# Interface mutations in a nanobody designed against a HotDog ACOT-type domain

The target, a HotDog ACOT-type domain-containing protein from Tepidimonas fonticaldi: MAHANAHHALTVVDMAWPDQCNHHGTLFGGAALSWLDRTAFILASRELGGAVVTAALERVQFSAPLPSGHLGECLARIVRRGRRSGAVRALMDASDARGACPSRCCDVLLTYVALPD

The starting binder, a 116-residue nanobody: QVQLQESGGGLVQPGGSLRLSCAASGDISRFILMGWYRQSPGKQRELVATIGPGGITNHVYSVKGRFTISRENAKNAWYLQMNSLKPEDTGVYYCHALDFGEEDSWGQGTQVTVSS

In silico complex, binder last:
């Protein structure tokens, strides 16, 4: 797994394995969302300073398939921050195994809430 | 101020079931997160489950497959269905909500006792 950090952002790259794919050989939508949620969760946990839960997923779009053996690059970015909550836009770009010509395959807005103490 | 009231607690044998209810005094669409917490004697209060406005749920590992959080907007309520109860589930259960203004609301708690 590879990633790069920037201010209020996190990038993680991974590959679609056959067991995460449907019979047509493309990543399940639920698996894509799980991947985006995990990336965004890590970012939200760091930004809110501790234990968080996912409160909402909104504006989910699946705009292209991610074939088995291809790369998914997840970019998560904080787009709104309160004292106890944060909204993260999470995007997945699909590319072949060489990383060439990435194209958008998934887009979601996630809301995380810091747990009360 | 929104008030939360728990009901449905009680004494139950291991393997039994209970359904907890949390009634809110106002429209639950104001909440960014609703949930259930529990506290055993001598321990810190711990999360059990949460539910968001669109229905996304989270359950802690120790209750997955046994407990289910749900909500009913028309009744301004959310619920915790507790199945296959174990003695370690014994404690005071509190409902909790966080509104979009980031203010917490807590119920007074309901006792759940699973006797061995």
């Amino acid at each position: 797994m590879a990633h790069a950090n920037a201010h209020h952002a996190l990038t993680v790259v991974d590959m679609a394995w056959p067991d995460q794919c449907n019979h047509h050989g493309t990543l399940f939508g639920g698996a894509a969302l799980s991947w985006l949620d995990r990336t965004a969760f890590i970012l939200a946990s760091r930004e809110l300073g501790g234990a968080v839960v996912t409160a909402a997923l909104e504006r989910v779009q699946f705009s292209a398939p991610l074939p088995s053996g291809h790369l998914g690059e997840c970019l998560a970015r904080i787009v709104r921050r309160g004292r106890r909550s944060g909204a993260v836009r999470a995007l997945m770009d699909a590319s072949d195994a060489r990383g060439a010509c990435p194209s958008r395959c998934c887009d979601v807005l996630l809301t995380y809430v810091a747990l009360p103490d | 101020q929104v008030q939360l009231q728990e009901s449905g607690g009680g004494l139950v044998q291991p393997g039994g079931s209970l359904r907890l209810s949390c009634a809110a005094s106002g429209d639950i669409s104001r909440f960014i997160l609703m949930g259930w917490y529990r506290q055993s004697p001598g321990k810190q209060r711990e999360l059990v489950a949460t539910i968001g406005p669109g229905g996304i749920t989270n359950h802690v590992y120790s209750v997955k497959g046994r407990f289910t959080i749900s909500r009913e907007n028309a009744k301004n309520a959310w619920y915790l269905q507790m199945n296959s109860l174990k003695p370690e589930d014994t404690g005071v259960y509190y409902c909790h909500a966080l509104d979009f203004g980031e203010e917490d609301s807590w119920g007074q708690g309901t006792q759940v006792t699973v006797s061995s």

The target site comprises strand residues Val53 to Leu57, Ser85, Thr111 and Val113, together with loop residues Gly82 to Arg84, Leu115 and Pro116. The binder's CDR1 and CDR2 rest on the largely nonpolar strands, while its framework meets target Leu115 and Pro116. In CDR3, Glu102 hydrogen-bonds to the target's arginine-bearing loop, and Asp104 forms a salt bridge with target Arg84.

All structures and binding changes here are computed from predicted interfaces, not measured. Each step mutates the reference, the best design so far, and is compared with it. Numbering runs sequentially along each chain rather than following an antibody scheme.

## Step 1: Thr50→Val/Asn58→Leu

Thr50→Val/Asn58→Leu, both in CDR2, scores far below the reference, with no reliable pose. Binder Thr50 only grazes target Val53, but Asn58 hydrogen-bonds to the backbone of target Thr54. Leucine's side chain cannot make that bond, a possible cost, though the two mutations are not separated.

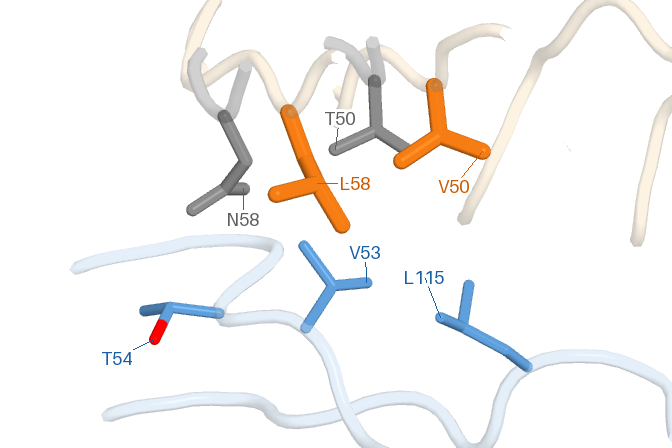
Asn58→Leu and Thr50→Val near target Val53, Thr54 and Leu115, with old side chains gray, new ones orange and target residues blue. Dashes in these pictures mark polar contacts in a single prediction; a bond that most other predictions lack is treated as absent in the text.

## Step 2: Pro53→Ser/His96→Tyr

With Pro53→Ser/His96→Tyr, the modelled interaction gets stronger. In CDR3, Tyr96 retains histidine's packing on target Pro116 and adds a hydrogen bond to target Arg84, plausibly through its longer reach. Binder Ser53 remains peripheral, but neighbouring Gly54 gains a backbone-to-backbone hydrogen bond with target Ala55, which binder Leu33 no longer packs against. Either mutation may contribute, and both enter the reference.

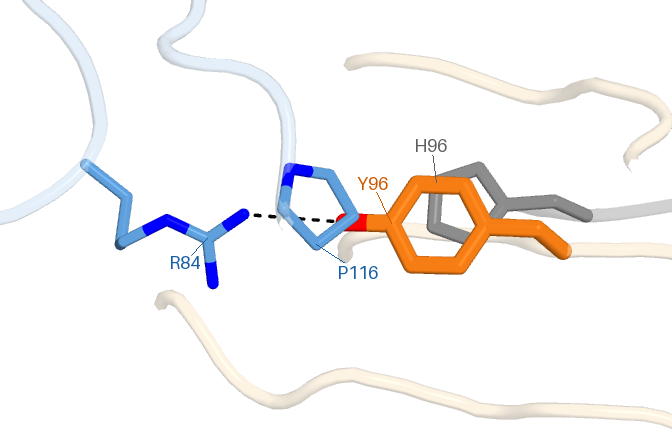
His96→Tyr with target Arg84 and Pro116.

## Step 3: Ile56→Val/Leu98→Phe

Ile56→Val/Leu98→Phe scores above the reference. The smaller CDR2 side chain shifts its packing from target Ala55–Leu57 to Thr54–Ala56. In CDR3, Phe98 keeps leucine's contact with target Arg84 and also reaches target Val113. A broad ring may suit the space between an arginine and a nonpolar strand residue, although its contribution is not isolated. Both mutations are carried forward.

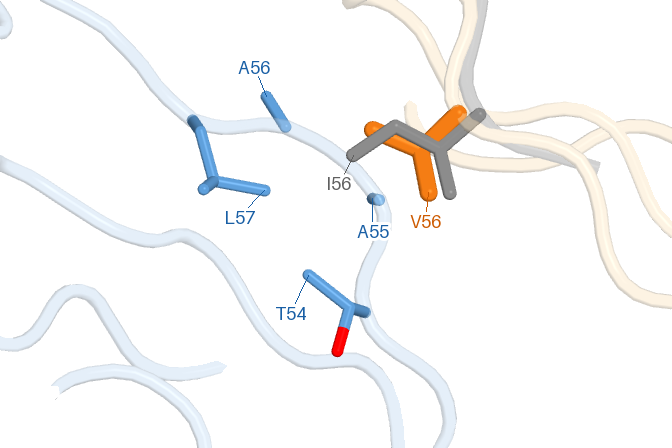
Ile56→Val with target Thr54, Ala55, Ala56 and Leu57.

## Step 4: Thr50→Val/Glu102→Asn

For Thr50→Val/Glu102→Asn, the predicted interaction is much weaker. Binder Glu102 packs along target Gly82–Arg84 and hydrogen-bonds to the backbone of target Arg83–Ser85 and to the Ser85 side chain. The shorter, neutral asparagine merely brushes target Ser85. That loss probably outweighs new packing of binder Val50 on target Val53, though Val50 also features in step 1 and may carry its own cost.

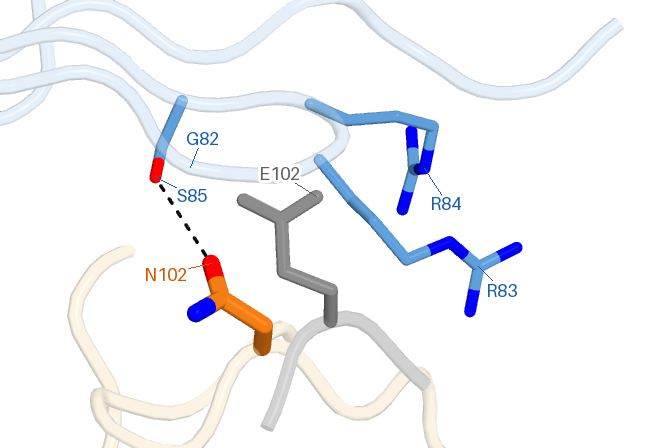
Glu102→Asn with target Gly82, Arg83, Arg84 and Ser85.

## Step 5: Gly55→Glu/Glu102→Val

Gly55→Glu/Glu102→Val falls far below the reference. Binder Glu55, like the glycine, hardly reaches target Ala55. Val102 has no persistent target contact, and new packing of binder Phe100 on target Gly82 does not compensate. The target loop's backbone amides appear to need a hydrogen-bond acceptor such as glutamate's carboxylate.

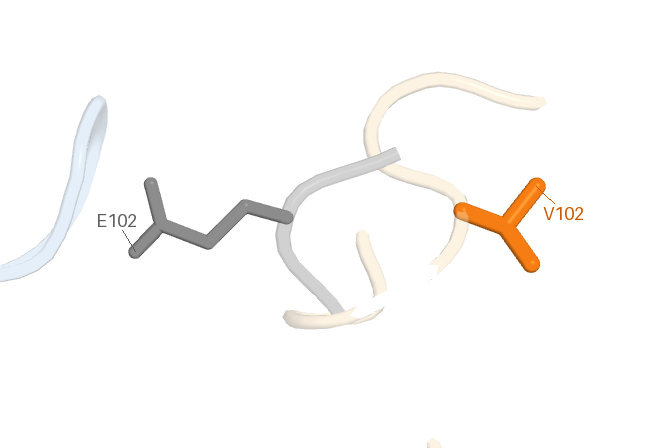
Glu102→Val, with the old binder laid onto the new pose and no target residue close enough to draw.

## Step 6: Gly52→Met/Tyr96→Asn

Gly52→Met/Tyr96→Asn scores far lower and yields no dependable complex. Binder Gly52 lies near target Ala55, where methionine may lack room. Asn96 is polar but probably too short to span target Arg84 and Pro116 as tyrosine does. Either could be responsible.

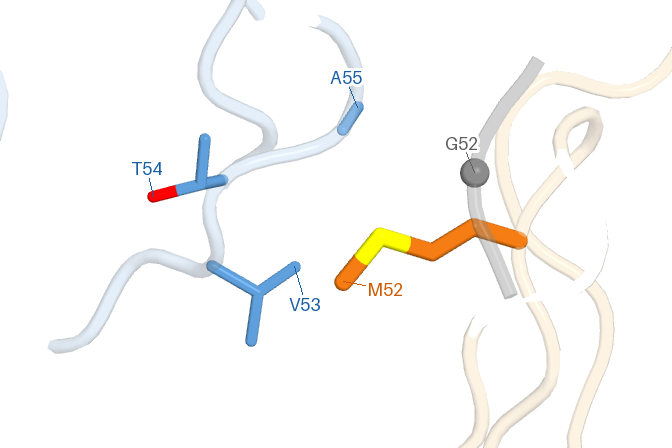
Gly52→Met beside target Val53, Thr54 and Ala55.

## Step 7: Leu33→Asp/Tyr96→Leu

Under Leu33→Asp/Tyr96→Leu, the computed interaction weakens sharply and the pose becomes uncertain. Leu33 in CDR1 packs on target Val53 and Val113, a nonpolar patch where burying a carboxylate should be costly. Binder Leu96 also lacks both the ring and the hydroxyl of tyrosine.

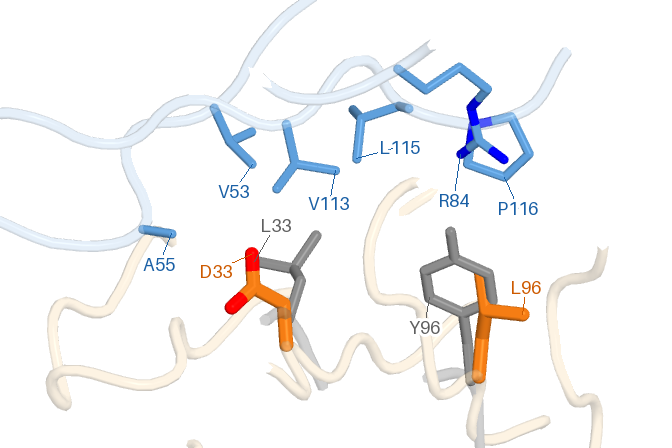
Leu33→Asp and Tyr96→Leu, laid onto the earlier design's pose, near target Val53, Arg84, Val113 and Pro116.

## Step 8: Ile32→Val/Phe98→Val

Ile32→Val/Phe98→Val scores well below the reference, by a large margin. Binder Val32 keeps target Val113 and adds Thr111, while Val98 still meets target Arg84 and Val113. Elsewhere, binder Phe100 gains packing on target Arg80–Gly82, but Tyr96 loses its hydrogen bond and Val56 and Glu102 lose some packing. The smaller side chains may fill the interface less well, though the contacts do not clearly explain so large a drop.

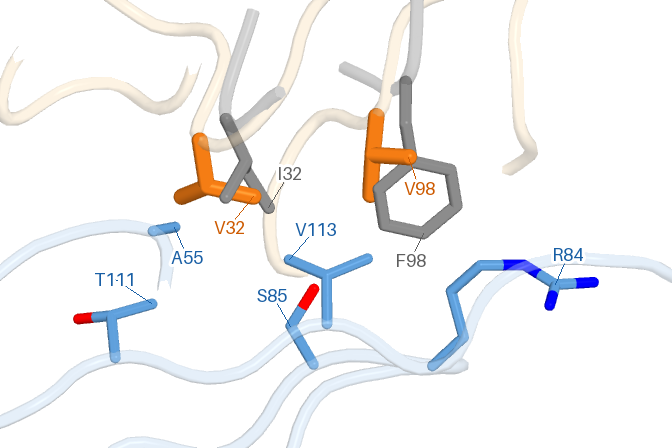
Ile32→Val and Phe98→Val with target Ala55, Arg84, Ser85, Thr111 and Val113.

## Step 9: Asn58→Pro/Glu102→Lys

Asn58→Pro/Glu102→Lys makes the modelled interaction far weaker, leaving no credible pose. Binder Asn58 now only skims target Val53, but proline could distort the binder's backbone. Lys102 replaces a hydrogen-bond acceptor with a positive charge beside target Arg83 and Arg84, where repulsion is likely.

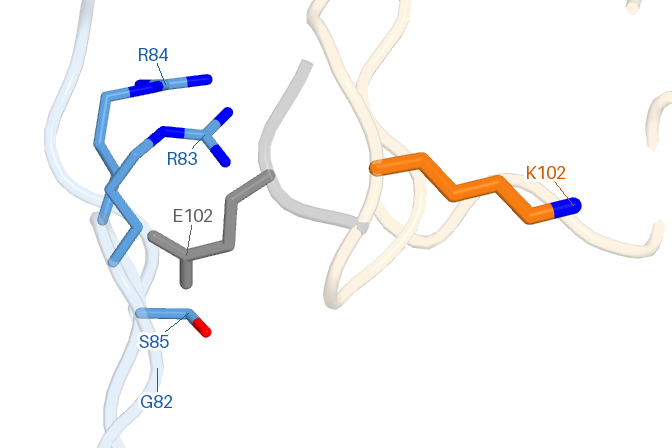
Glu102→Lys with target Gly82, Arg83, Arg84 and Ser85.

## Step 10: Leu33→Asn/Tyr96→Arg

The Leu33→Asn/Tyr96→Arg variant scores far below the reference and has no well-defined placement. Even uncharged, a polar residue at binder position 33 seems poorly matched to target Val53 and Val113. Arg96, meanwhile, would put a like charge next to target Arg84, tyrosine's hydrogen-bond partner.

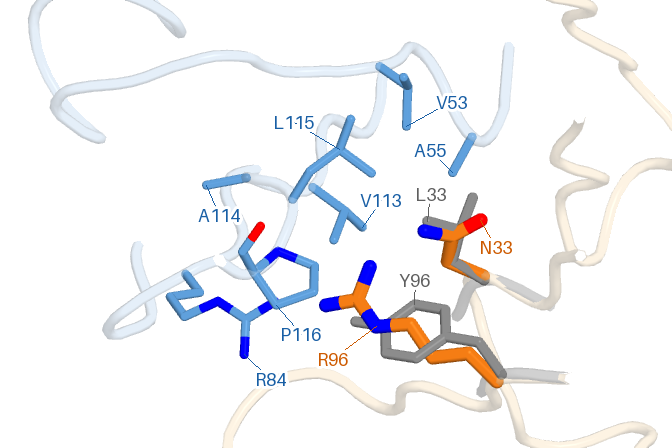
Leu33→Asn and Tyr96→Arg, laid onto the earlier design's pose, near target Val53, Arg84, Val113 and Pro116.

## Step 11: Leu33→Met/Val56→Met

With Leu33→Met/Val56→Met, the predicted interaction gets much weaker. Binder Met33 keeps both target valines and adds Leu115, while Met56 trades target Ala56 for Leu57. The framework gains contacts with target Leu115 and Pro116, and binder Glu102 loses packing on target Arg84. These changes do not account for the size of the decline, though long, flexible side chains are generally costly to hold in place.

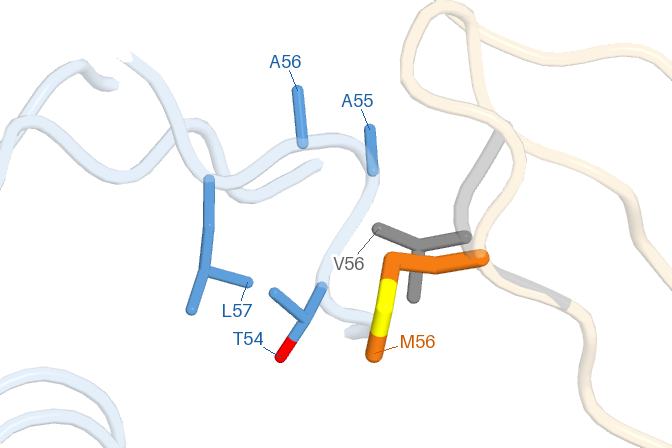
Val56→Met with target Thr54, Ala55, Ala56 and Leu57.

## Step 12: Thr50→Arg/Asp104→Phe

Thr50→Arg/Asp104→Phe lands far below the reference, without a trustworthy pose. Binder Phe104 cannot preserve aspartate's salt bridge to target Arg84. Arg50 brings a bulky charged group near the nonpolar target Val53 and Leu115, so both mutations are plausible liabilities.

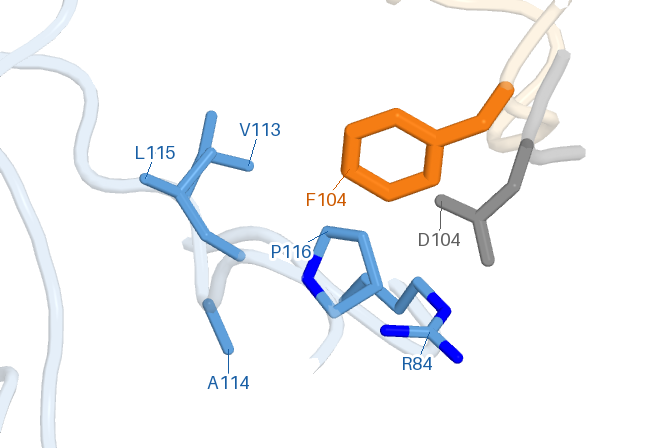
Asp104→Phe with target Arg84 and Val113 to Pro116.

## Step 13: Gly54→Ser/Phe98→Met

Gly54→Ser/Phe98→Met scores about level with the reference, which is retained. Binder Ser54 exchanges glycine's bond with target Ala55 for packing on Ala56 and a hydrogen bond to the Leu57 backbone. Binder Met98 keeps target Arg84 and Val113, suggesting that a ring is not essential there. Binder Glu103 gains a salt bridge to target Arg83, Tyr96 loses its bond to target Arg84, and Glu102 rearranges its bonds. Gains and losses apparently balance.

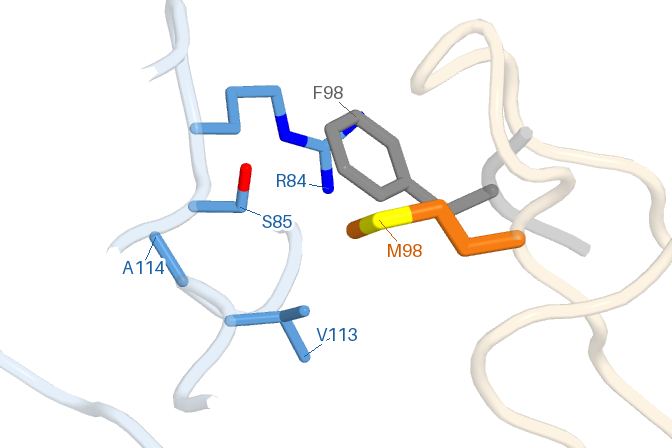
Phe98→Met with target Arg84, Ser85, Val113 and Ala114.

## Step 14: Gly54→Tyr/Gly55→Tyr

After Gly54→Tyr/Gly55→Tyr, the modelled interaction is weaker. Binder Tyr54 packs on target Ala56 and Glu58 but gives up the backbone bond with target Ala55, and Tyr55 finds no steady partner. Unlike Ser54, the tyrosine makes no replacement hydrogen bond. Losing both glycines may also strain CDR2.

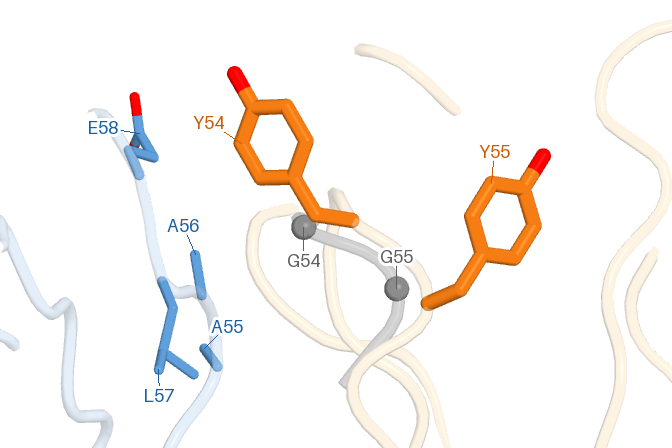
Gly54→Tyr and Gly55→Tyr with target Ala55, Ala56, Leu57 and Glu58.

## Step 15: Tyr96→Arg/Asp104→Glu

Tyr96→Arg/Asp104→Glu scores far lower, and no convincing complex emerges. Both original binder residues engage target Arg84. Glu104 preserves the negative charge with a longer side chain, whereas Arg96 could repel the target arginine. Since Arg96 also appears in step 10, this result says little about glutamate alone.

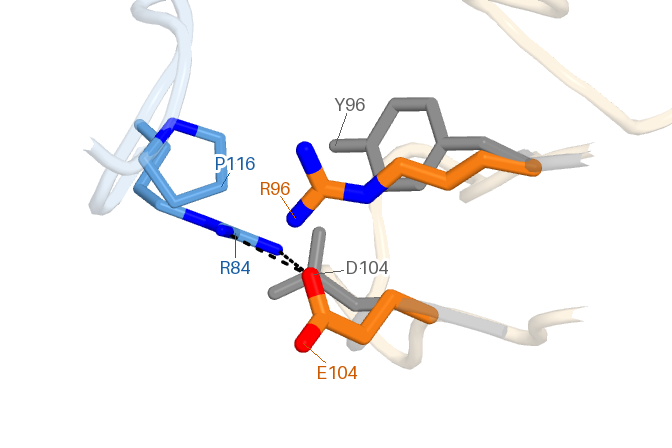
Tyr96→Arg and Asp104→Glu with target Arg84 and Pro116.

## Step 16: Leu33→Val/Ser53→Arg

Leu33→Val/Ser53→Arg leaves the computed interaction essentially unchanged, and neither mutation is kept. Binder Val33 holds target Val113 but loses Val53. Binder Arg53 reaches much further than serine, forming a salt bridge with target Glu58 and a hydrogen bond with target Thr111. These polar contacts may offset the reduced packing.

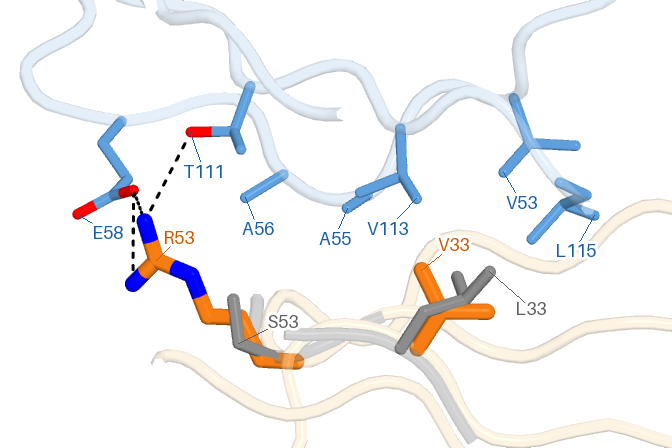
Leu33→Val and Ser53→Arg near target Val53, Glu58, Thr111 and Val113.

## Step 17: Leu33→Phe/Gly54→Ala

For Leu33→Phe/Gly54→Ala, the modelled interaction gets far weaker and the pose is unresolved. Binder Phe33 may be too bulky against target Val53 and Val113. Ala54 could disturb the backbone bond to target Ala55, but serine and tyrosine there both permit a pose, making phenylalanine the likelier cause.

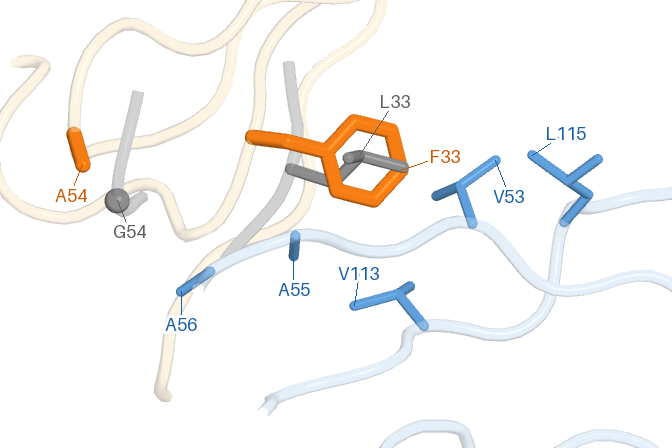
Leu33→Phe and Gly54→Ala with target Val53, Ala55, Ala56, Val113 and Leu115.

## Step 18: Gly52→Ser/Asp104→Ser

Gly52→Ser/Asp104→Ser scores far below the reference and cannot be placed with confidence. Binder Ser104 lacks the charge needed for a salt bridge with target Arg84. At binder position 52, even a small side chain might crowd target Ala55, although the effects cannot be separated.

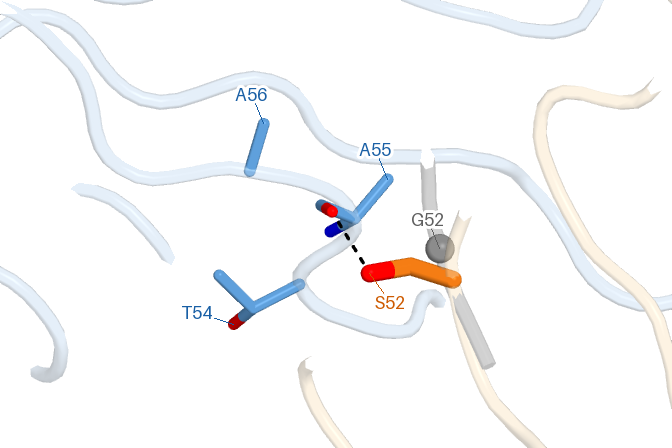
Gly52→Ser beside target Thr54, Ala55 and Ala56.

## Final design

The best design is the reference established in step 3, carrying Pro53→Ser/Ile56→Val/His96→Tyr/Leu98→Phe. It scores far above the starting nanobody, and its predicted interface is moderately confident.

Its sequence: QVQLQESGGGLVQPGGSLRLSCAASGDISRFILMGWYRQSPGKQRELVATIGSGGVTNHVYSVKGRFTISRENAKNAWYLQMNSLKPEDTGVYYCYAFDFGEEDSWGQGTQVTVSS

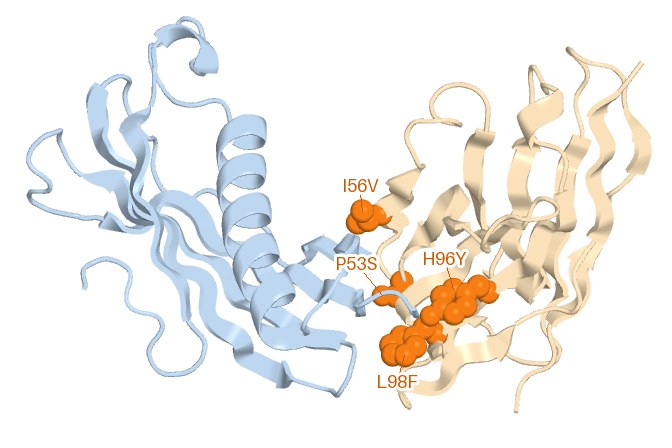
The whole final complex, with the target pale blue, the binder pale orange and side chains that differ from the start as orange spheres.

## What the target wants from a binder

Because every step pairs mutations, preferences at single positions are inferences. At the target's Gly82–Ser85 segment, the predictions favor acidic binder residues: Glu102 for the backbone and serine hydrogen bonds, and Asp104 for the salt bridge to target Arg84. Tyrosine is favored at binder position 96, linking target Arg84 to Pro116, on which framework Tyr37 and Trp106 also pack.

On the target strands, the predictions favor nonpolar side chains of matched size. Binder Ile32 and Leu33 cover target Val113, with Leu33 also reaching Val53, and a compact Val56 lies along target Thr54–Ala56. Binder position 98 suits phenylalanine, or possibly methionine, between target Arg84 and Val113. Binder Gly54 bonds to the target backbone, with serine a possible alternative, and arginine at binder position 53 can reach target Glu58, though without a demonstrated gain.

The predictions disfavor replacing the binder's acids at 102 and 104, placing positive charge near target Arg84, and putting polar or larger residues at binder position 33. Variants that alter binder Thr50, Gly52, Gly55 or Asn58 all score lower as well, so these are best retained despite their slight contact with the target.